Antibody Fv variants against a DUF7673 domain-containing protein

The target was a DUF7673 domain-containing protein: MITLKASANDIERALHELHELASSGTGSDARHAGNFLLALWDGELNPLNVSEFQYLDPNHMRQALQLFTFLMTTGTSLKKFMSADAIDQVADNLSRLNCQSYTGWDYGNGSSETIVRPAAQTLP

The starting Fv was: VH: EVQLVQSGAEVKKPGASVKVSCKASGYTFTTRRIHWVRQAPGQGLEWIGGIEPQRGKTKYRQKFQGRVTMTADTSTSTVYMELSSLRSEDTAVYYCARFSTGRDEDGKLVASYVWGQGTLVTVSS VL: DVQVTQSPSSLSASVGDRVTITCRSSQSSLFSFGHNSLSWYLHKPGKAPQLLIYEASKRASGVPDRFSGSGSGTDFTLTISSLQPEDFATYYCMQGLGEEYTFGQGTKVEIK

The predicted pose of the binder on its target:
Amino acid sequence: MITLKASANDIERALHELHELASSGTGSDARHAGNFLLALWDGELNPLNVSEFQYLDPNHMRQALQLFTFLMTTGTSLKKFMSADAIDQVADNLSRLNCQSYTGWDYGNGSSETIVRPAAQTLP
Amino acid sequence: EVQLVQSGAEVKKPGASVKVSCKASGYTFTTRRIHWVRQAPGQGLEWIGGIEPQRGKTKYRQKFQGRVTMTADTSTSTVYMELSSLRSEDTAVYYCARFSTGRDEDGKLVASYVWGQGTLVTVSS
Amino acid sequence: DVQVTQSPSSLSASVGDRVTITCRSSQSSLFSFGHNSLSWYLHKPGKAPQLLIYEASKRASGVPDRFSGSGSGTDFTLTISSLQPEDFATYYCMQGLGEEYTFGQGTKVEIK
Repeated sequence: MITLKASANDIERALHELHELASSGTGSDARHAGNFLLALWDGELNPLNVSEFQYLDPNHMRQALQLFTFLMTTGTSLKKFMSADAIDQVADNLSRLNCQSYTGWDYGNGSSETIVRPAAQTLP
Repeated sequence: EVQLVQSGAEVKKPGASVKVSCKASGYTFTTRRIHWVRQAPGQGLEWIGGIEPQRGKTKYRQKFQGRVTMTADTSTSTVYMELSSLRSEDTAVYYCARFSTGRDEDGKLVASYVWGQGTLVTVSS
Repeated sequence: DVQVTQSPSSLSASVGDRVTITCRSSQSSLFSFGHNSLSWYLHKPGKAPQLLIYEASKRASGVPDRFSGSGSGTDFTLTISSLQPEDFATYYCMQGLGEEYTFGQGTKVEIK
């Protein structure tokens, strides 16, 4: 039996911790949290891939399911809780994460491909 | 360096259309919305609309709905704004702009608001 | 439609004066954890607008300490603690809600 009941404080904590992970974290959990928040904010533009999302770490997954259940059962949009700027911070971090460096495969000549992490975006 | 560079000044007759370009550089073009803002002589700043460049999703101020079209070309990192059925009151300087915050290399939240140089559009008989 | 009103529409001041400009919106800018989607700009003829304040109270990079922003929800204030010659300009607040932006009508700060 799975219980997803959450207090108002649990929802505020979920919003904060998921946003921190998604806007400033690294690695796959940050990517999963980012895709989740983007989908909640504008799912038409940012559909959620559930097959990838299922790999979010258990603690953040509980928070995500609490937040999702709250928004769905109350009919409330994430836009009531996050500004466009807050979600843009998530999109920006996700862009950096999707460009991360990996040791890759050589498809043509027997050497490895290096995918270099982009430098942090320089702001004016 | 993040830059938005606009096309040059235009002179048009009433009833014509104008298409202003805005070329972006120094950042990942597809992750940031571009907005258009104008200022008519003696008037304040007026938001016209914005575009999400990856999918071309637009949002326009209702006053401009039906007369404005914004498009993006991701291969050239360029946004276009076309305004049709021009009137003398459309005489203005037109700006493209990016309204963003993000985190720098140290994780510090910083603003990254960038404006193009402006394009004067003059509508006269 | 969101209405954003600045006050005053214009003012005359001398170098060294303290200047206060207010911005009121018909819709709240406040989101979770105290975020406010409101910014302040300085604008001079022939130049692109210059960001001064974002998120109601945070100074943009390179903006002098004499500029400060305050307020939350629907009521916001820009303060210039000691006006300098380069500060004579028109000031705008801008509110972001959803995917739209709305400017106040502007406040012209003129030399007395």

The site was mostly helical. The heavy chain faced the target's acidic D85, D88 and D92 and a loop bearing D42 and L45, while the light chain lay against L15, H16, W41 and the stretch from K80 to S83. Binder residues are prefixed H: or L: and numbered sequentially along each chain; unprefixed residues are the target's. All structures and binding effects were computed, not measured.

The first trial made H:E52F in CDR-H2, where the glutamate had rested against L45. For this variant, the predicted affinity held roughly steady. The pose shifted, putting the phenylalanine on D88 and H:T31 on A91 and D92. The new contacts apparently brought no net benefit, and the starting design remained the current lead.

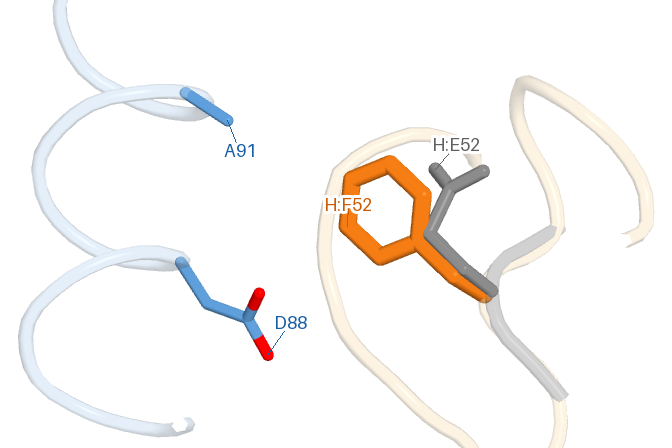
H:E52F near target D88 and A91, with the old binder laid onto the new pose, the old side chain gray, the new one orange and target residues blue. In every panel, a dashed line is a polar contact in that particular model; a bond that most other predictions lack is treated as absent in the text.

Next came L:S32G in CDR-L1, whose serine had hydrogen-bonded to the F81 backbone through both main chain and side chain. With this change, the binder was predicted to bind far more readily, and it became the current lead. The glycine made no lasting contact, but the Fv resettled, with L:F33 reaching I11, L:L97 reaching K80 and H:R33 reaching A84. Glycine's backbone freedom may have let the loop seat its neighbours better, outweighing the lost hydrogen bonds.

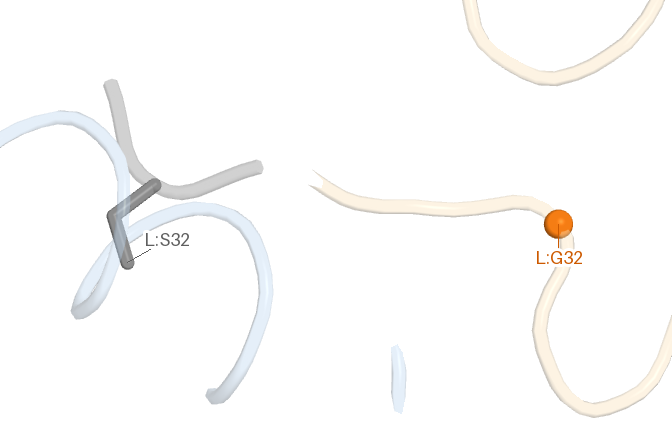
L:S32G, with the old binder superposed on the new pose.

H:S100R replaced a CDR-H3 serine that had only grazed D85. Once it was made, the binder was expected to bind better, and the change was carried forward. The arginine formed a salt bridge with D92, while H:R32 paired with D85 and H:K57 with D42. A long cationic side chain probably suited this acidic helix, reaching a carboxylate that serine could not.

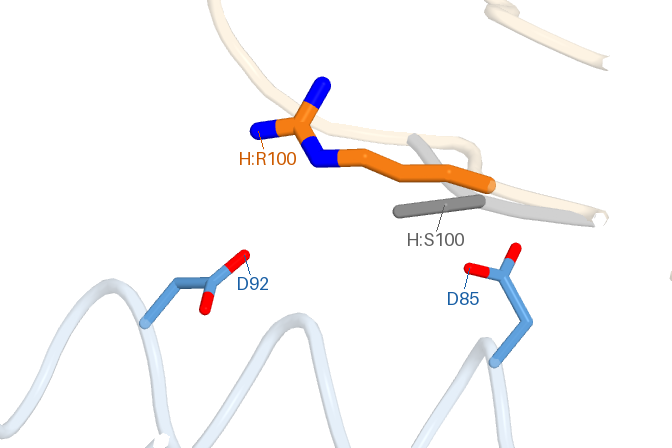
H:S100R beside target D85 and D92.

In H:R32D + H:Q54K, the arginine had bridged to D85 and D92 and leaned on D88, whereas the glutamine had no regular partner. The modelled affinity improved, and both changes joined the current lead. Neither new residue held a contact, but in the shifted pose H:R55 paired with D42 and H:R100 lay against D88. Removing one arginine may have eased crowding of positive charge near D92, though the trial could not separate the two changes.

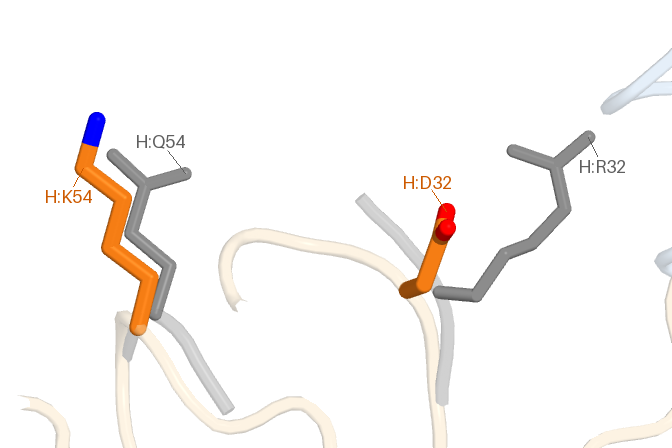
H:R32D + H:Q54K, with the old binder overlaid on the new pose.

L:L97F enlarged a CDR-L3 leucine that had sat against F81. The binder was now predicted to bind far less readily than the current lead, so leucine stayed. The ring lay on K80 instead of F81, suggesting that a larger, flatter side chain could not occupy the space the leucine had filled.

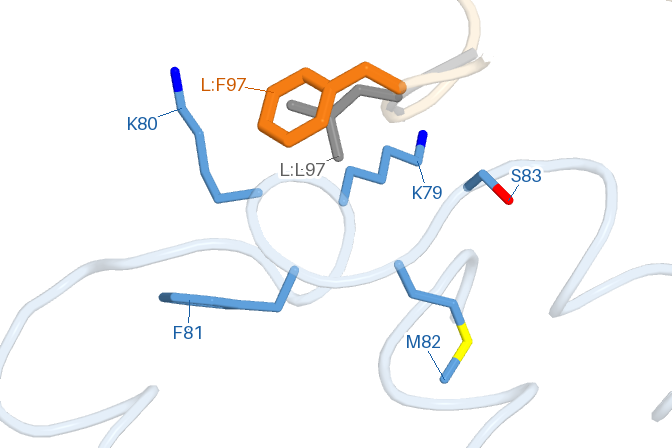
L:L97F beside the target stretch from K79 to S83.

L:G32S put serine back where glycine had been brushing E12. With serine restored, the binder was expected to bind worse, and glycine was kept. The serine did not recover its bonds to F81, and neighbouring L:F33 traded H16 for F81. This again suggested that the position acted through the placement of the loop.

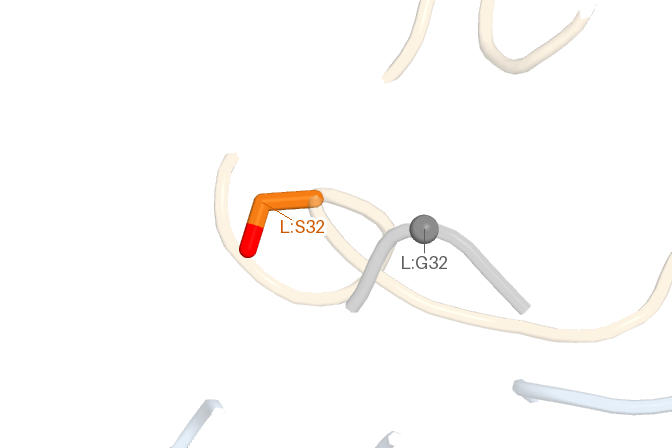
L:G32S, with the old binder superposed on the new pose.

H:G102I put a branched side chain into CDR-H3, where glycine had lightly touched Q89 and D92. For this variant, the computed affinity declined, and the change was dropped. The isoleucine found no stable partner, and the pose moved. H:R100 gained a salt bridge with D85, but H:R55 lost its own with D42 and H:R103 no longer lay against S23. The bulk may have disturbed the loop without adding useful packing.

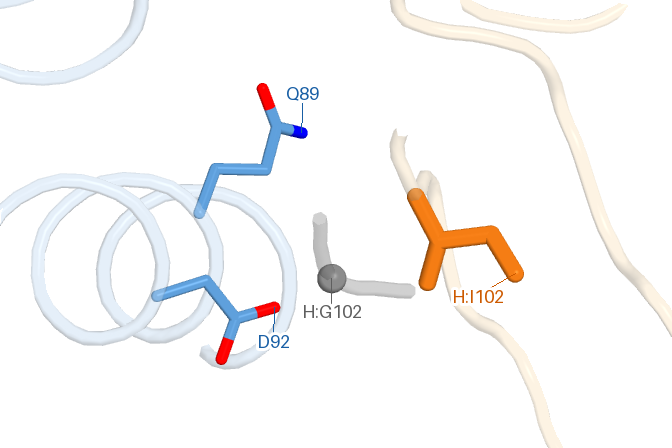
H:G102I near target Q89 and D92.

L:N36K changed a CDR-L1 asparagine that had no persistent contact. Carrying the lysine, the binder was predicted to bind less readily, and the current lead stood. The lysine only skimmed H19, D85 and A86, forming no salt bridge. Meanwhile H:R103 lost its packing on S23 and its backbone bond to D92, and came near the like-charged R96, so the cost may have arisen indirectly in CDR-H3.

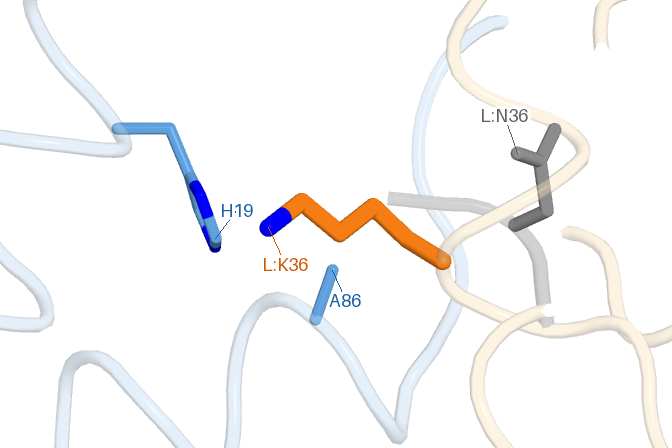
L:N36K near target H19 and A86.

L:G98P altered a CDR-L3 glycine whose main chain had hydrogen-bonded to those of K79, M82 and A84. With proline there, the binder was expected to bind far worse, and the change was set aside. The complex could not be modelled reliably, leaving no new contacts to read. Proline lacks an amide hydrogen and restricts backbone angles, either of which could have broken the pairing.

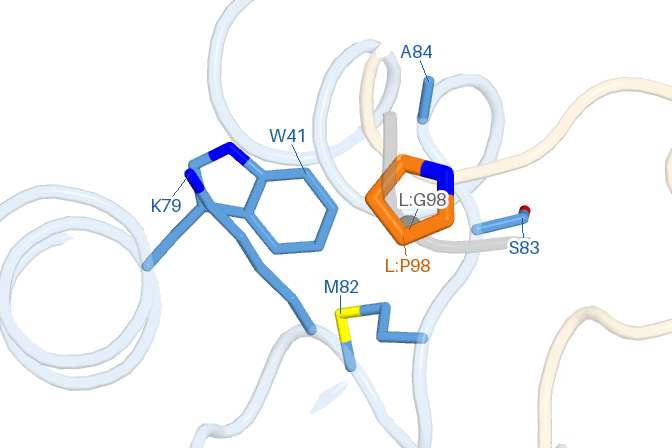
L:G98P with target W41, K79, M82, S83 and A84.

H:R55N + L:G32S replaced the arginine that had paired with D42 and rested on L45, along with the glycine near E12. The predicted affinity of this variant fell, and neither change was kept. The asparagine lost the salt bridge and scarcely reached L45, while the serine's backbone bonded to E12 in a shifted pose. Since L:G32S had been unfavourable alone, the decline could not be pinned on H:R55N.

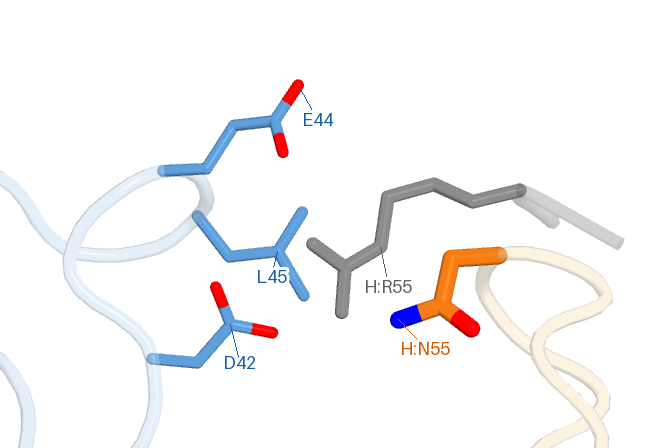
H:R55N beside target D42, E44 and L45.

H:R55N + H:G102I removed the same arginine from D42 and L45, this time with the glycine beside Q89 and D92. The binder was modelled to bind about as before, so the current lead was unchanged. The asparagine grazed L45 and the isoleucine grazed D92, while H:R100 and H:T101 gained polar contacts with D85. Those gains had also appeared with H:G102I alone, so the contacts did not explain why the pair was tolerated.

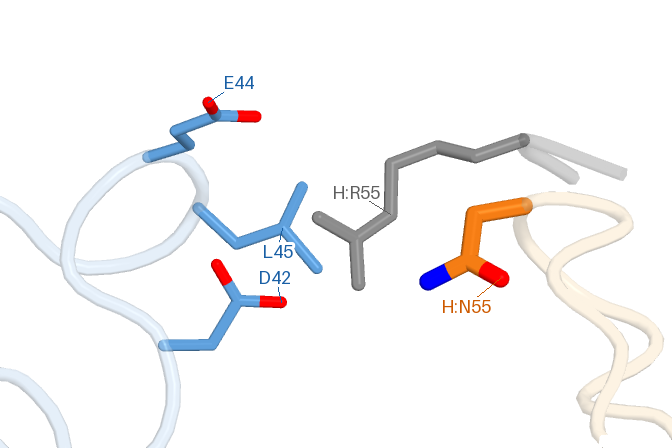
The H:R55N part of H:R55N + H:G102I, with target D42, E44 and L45.

H:D106Q neutralized a CDR-H3 aspartate in marginal contact with R96. After this change, the binder was expected to bind about equally well, and aspartate was retained. The glutamine met R96 just as faintly, so charge at this peripheral position probably mattered little.

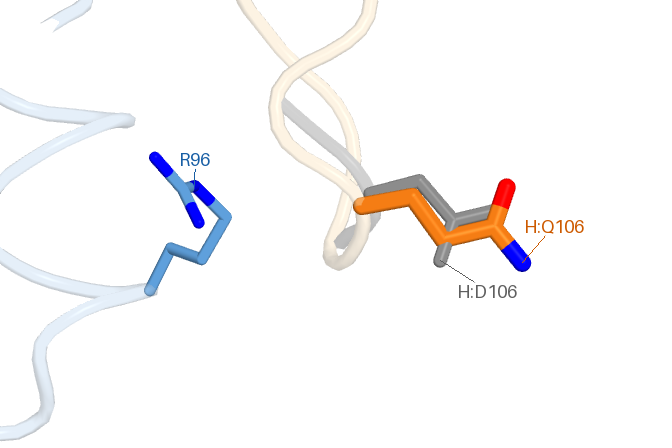
H:D106Q near target R96.

H:T101F replaced a CDR-H3 threonine nestled against D85 and Q89. For this variant, the modelled affinity declined, and threonine stayed. The phenylalanine lay against the same residues, so the contacts gave no clear cause. A small polar side chain may simply have suited this polar surface better than an aromatic ring.

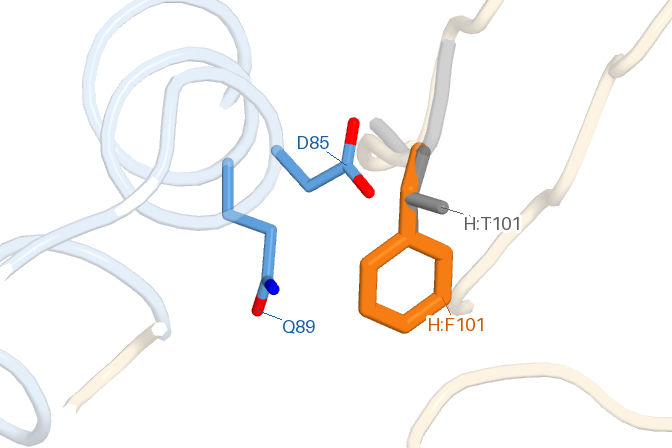
H:T101F beside target D85 and Q89.

H:R55N + L:G96A changed the arginine on D42 and L45 together with a CDR-L3 glycine that had just reached S83. The binder was now predicted to bind less readily, and the pair was dropped. The new residues only brushed L45 and S83, respectively, and as the pose moved H:R103 lost its hold on S23 and its backbone bond to D92. The added methyl may have crowded CDR-L3, but neither change was tested alone.

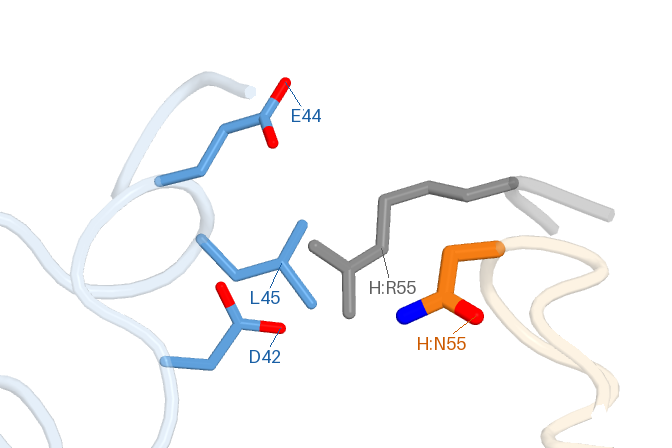
The H:R55N part of H:R55N + L:G96A, with target D42, E44 and L45.

H:D32G + H:R55N removed a CDR-H1 aspartate with no settled contact, and again the arginine on D42 and L45. With both made, the binder was expected to bind about as well as the current lead, which stayed in place. The glycine found no partner, and the asparagine kept only a slight touch on L45. Unless the changes offset each other, neither the aspartate nor the D42 salt bridge seemed essential.

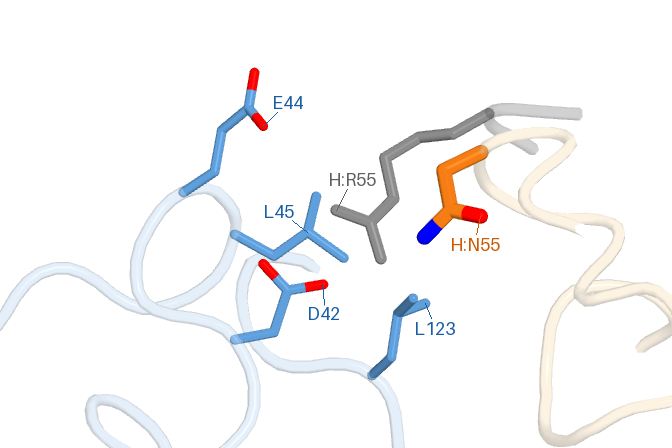
H:R55N with target D42, E44, L45 and L123.

L:F31H replaced a CDR-L1 phenylalanine lodged among E12, F70 and F81. For this variant, the predicted affinity dropped sharply, and phenylalanine was kept. The histidine retained only a glancing contact with E12, the pose shifted, and L:S37 lost its hydrogen bond to D85. The smaller, more polar ring was probably a poor match for the target's two phenylalanines.

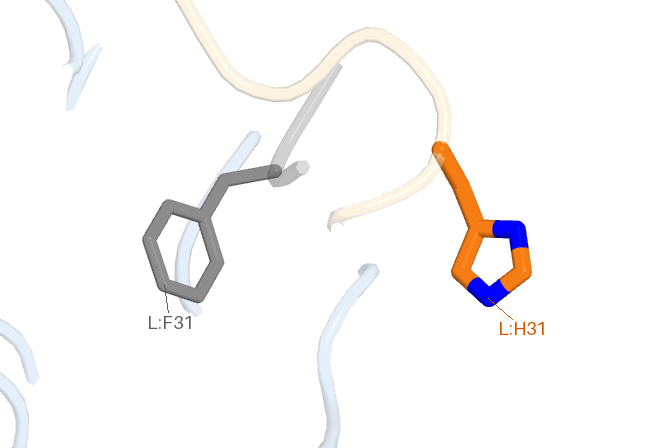
L:F31H, with the old binder overlaid on the new pose.

The best design overall came from the fourth trial and carried L:S32G + H:S100R + H:R32D + H:Q54K. It was predicted to bind far better than the start, with a confidently modelled interface.

Its sequence was: VH: EVQLVQSGAEVKKPGASVKVSCKASGYTFTTDRIHWVRQAPGQGLEWIGGIEPKRGKTKYRQKFQGRVTMTADTSTSTVYMELSSLRSEDTAVYYCARFRTGRDEDGKLVASYVWGQGTLVTVSS VL: DVQVTQSPSSLSASVGDRVTITCRSSQSSLFGFGHNSLSWYLHKPGKAPQLLIYEASKRASGVPDRFSGSGSGTDFTLTISSLQPEDFATYYCMQGLGEEYTFGQGTKVEIK

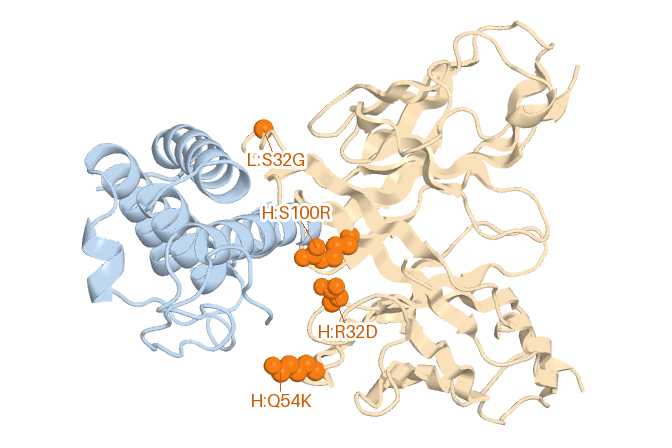
The final complex, with the target pale blue, the binder pale orange and the side chains that differ from the start as orange spheres.

On the light-chain side, the predictions favored a close fit around target K79 to A84: phenylalanine at L:31 against F70 and F81, leucine at L:97 against F81, and glycine at L:98 for main-chain pairing. Changes at these positions caused the largest predicted losses. Glycine was preferred to serine at L:32, probably for loop shape, while the untested L:F33 covered L15, H16, H19 and M82.

Along the acidic helix, they favored arginine at H:100, paired with D88 and D92, and the small polar threonine at H:101, against D85 and Q89. H:R33 on D88 and H:R103, spanning S23 to D92, also made contacts but were never varied. H:R32D + H:Q54K was favored as a pair, whereas H:52, H:106 and, in some combinations, H:55 tolerated the changes tried.

The predictions argued against a polar ring at L:31, aromatic bulk at L:97 or H:101, proline at L:98, and isoleucine at H:102 on its own. Lysine at L:36 was also disfavored, so an acidic neighbourhood alone was not enough reason to add positive charge.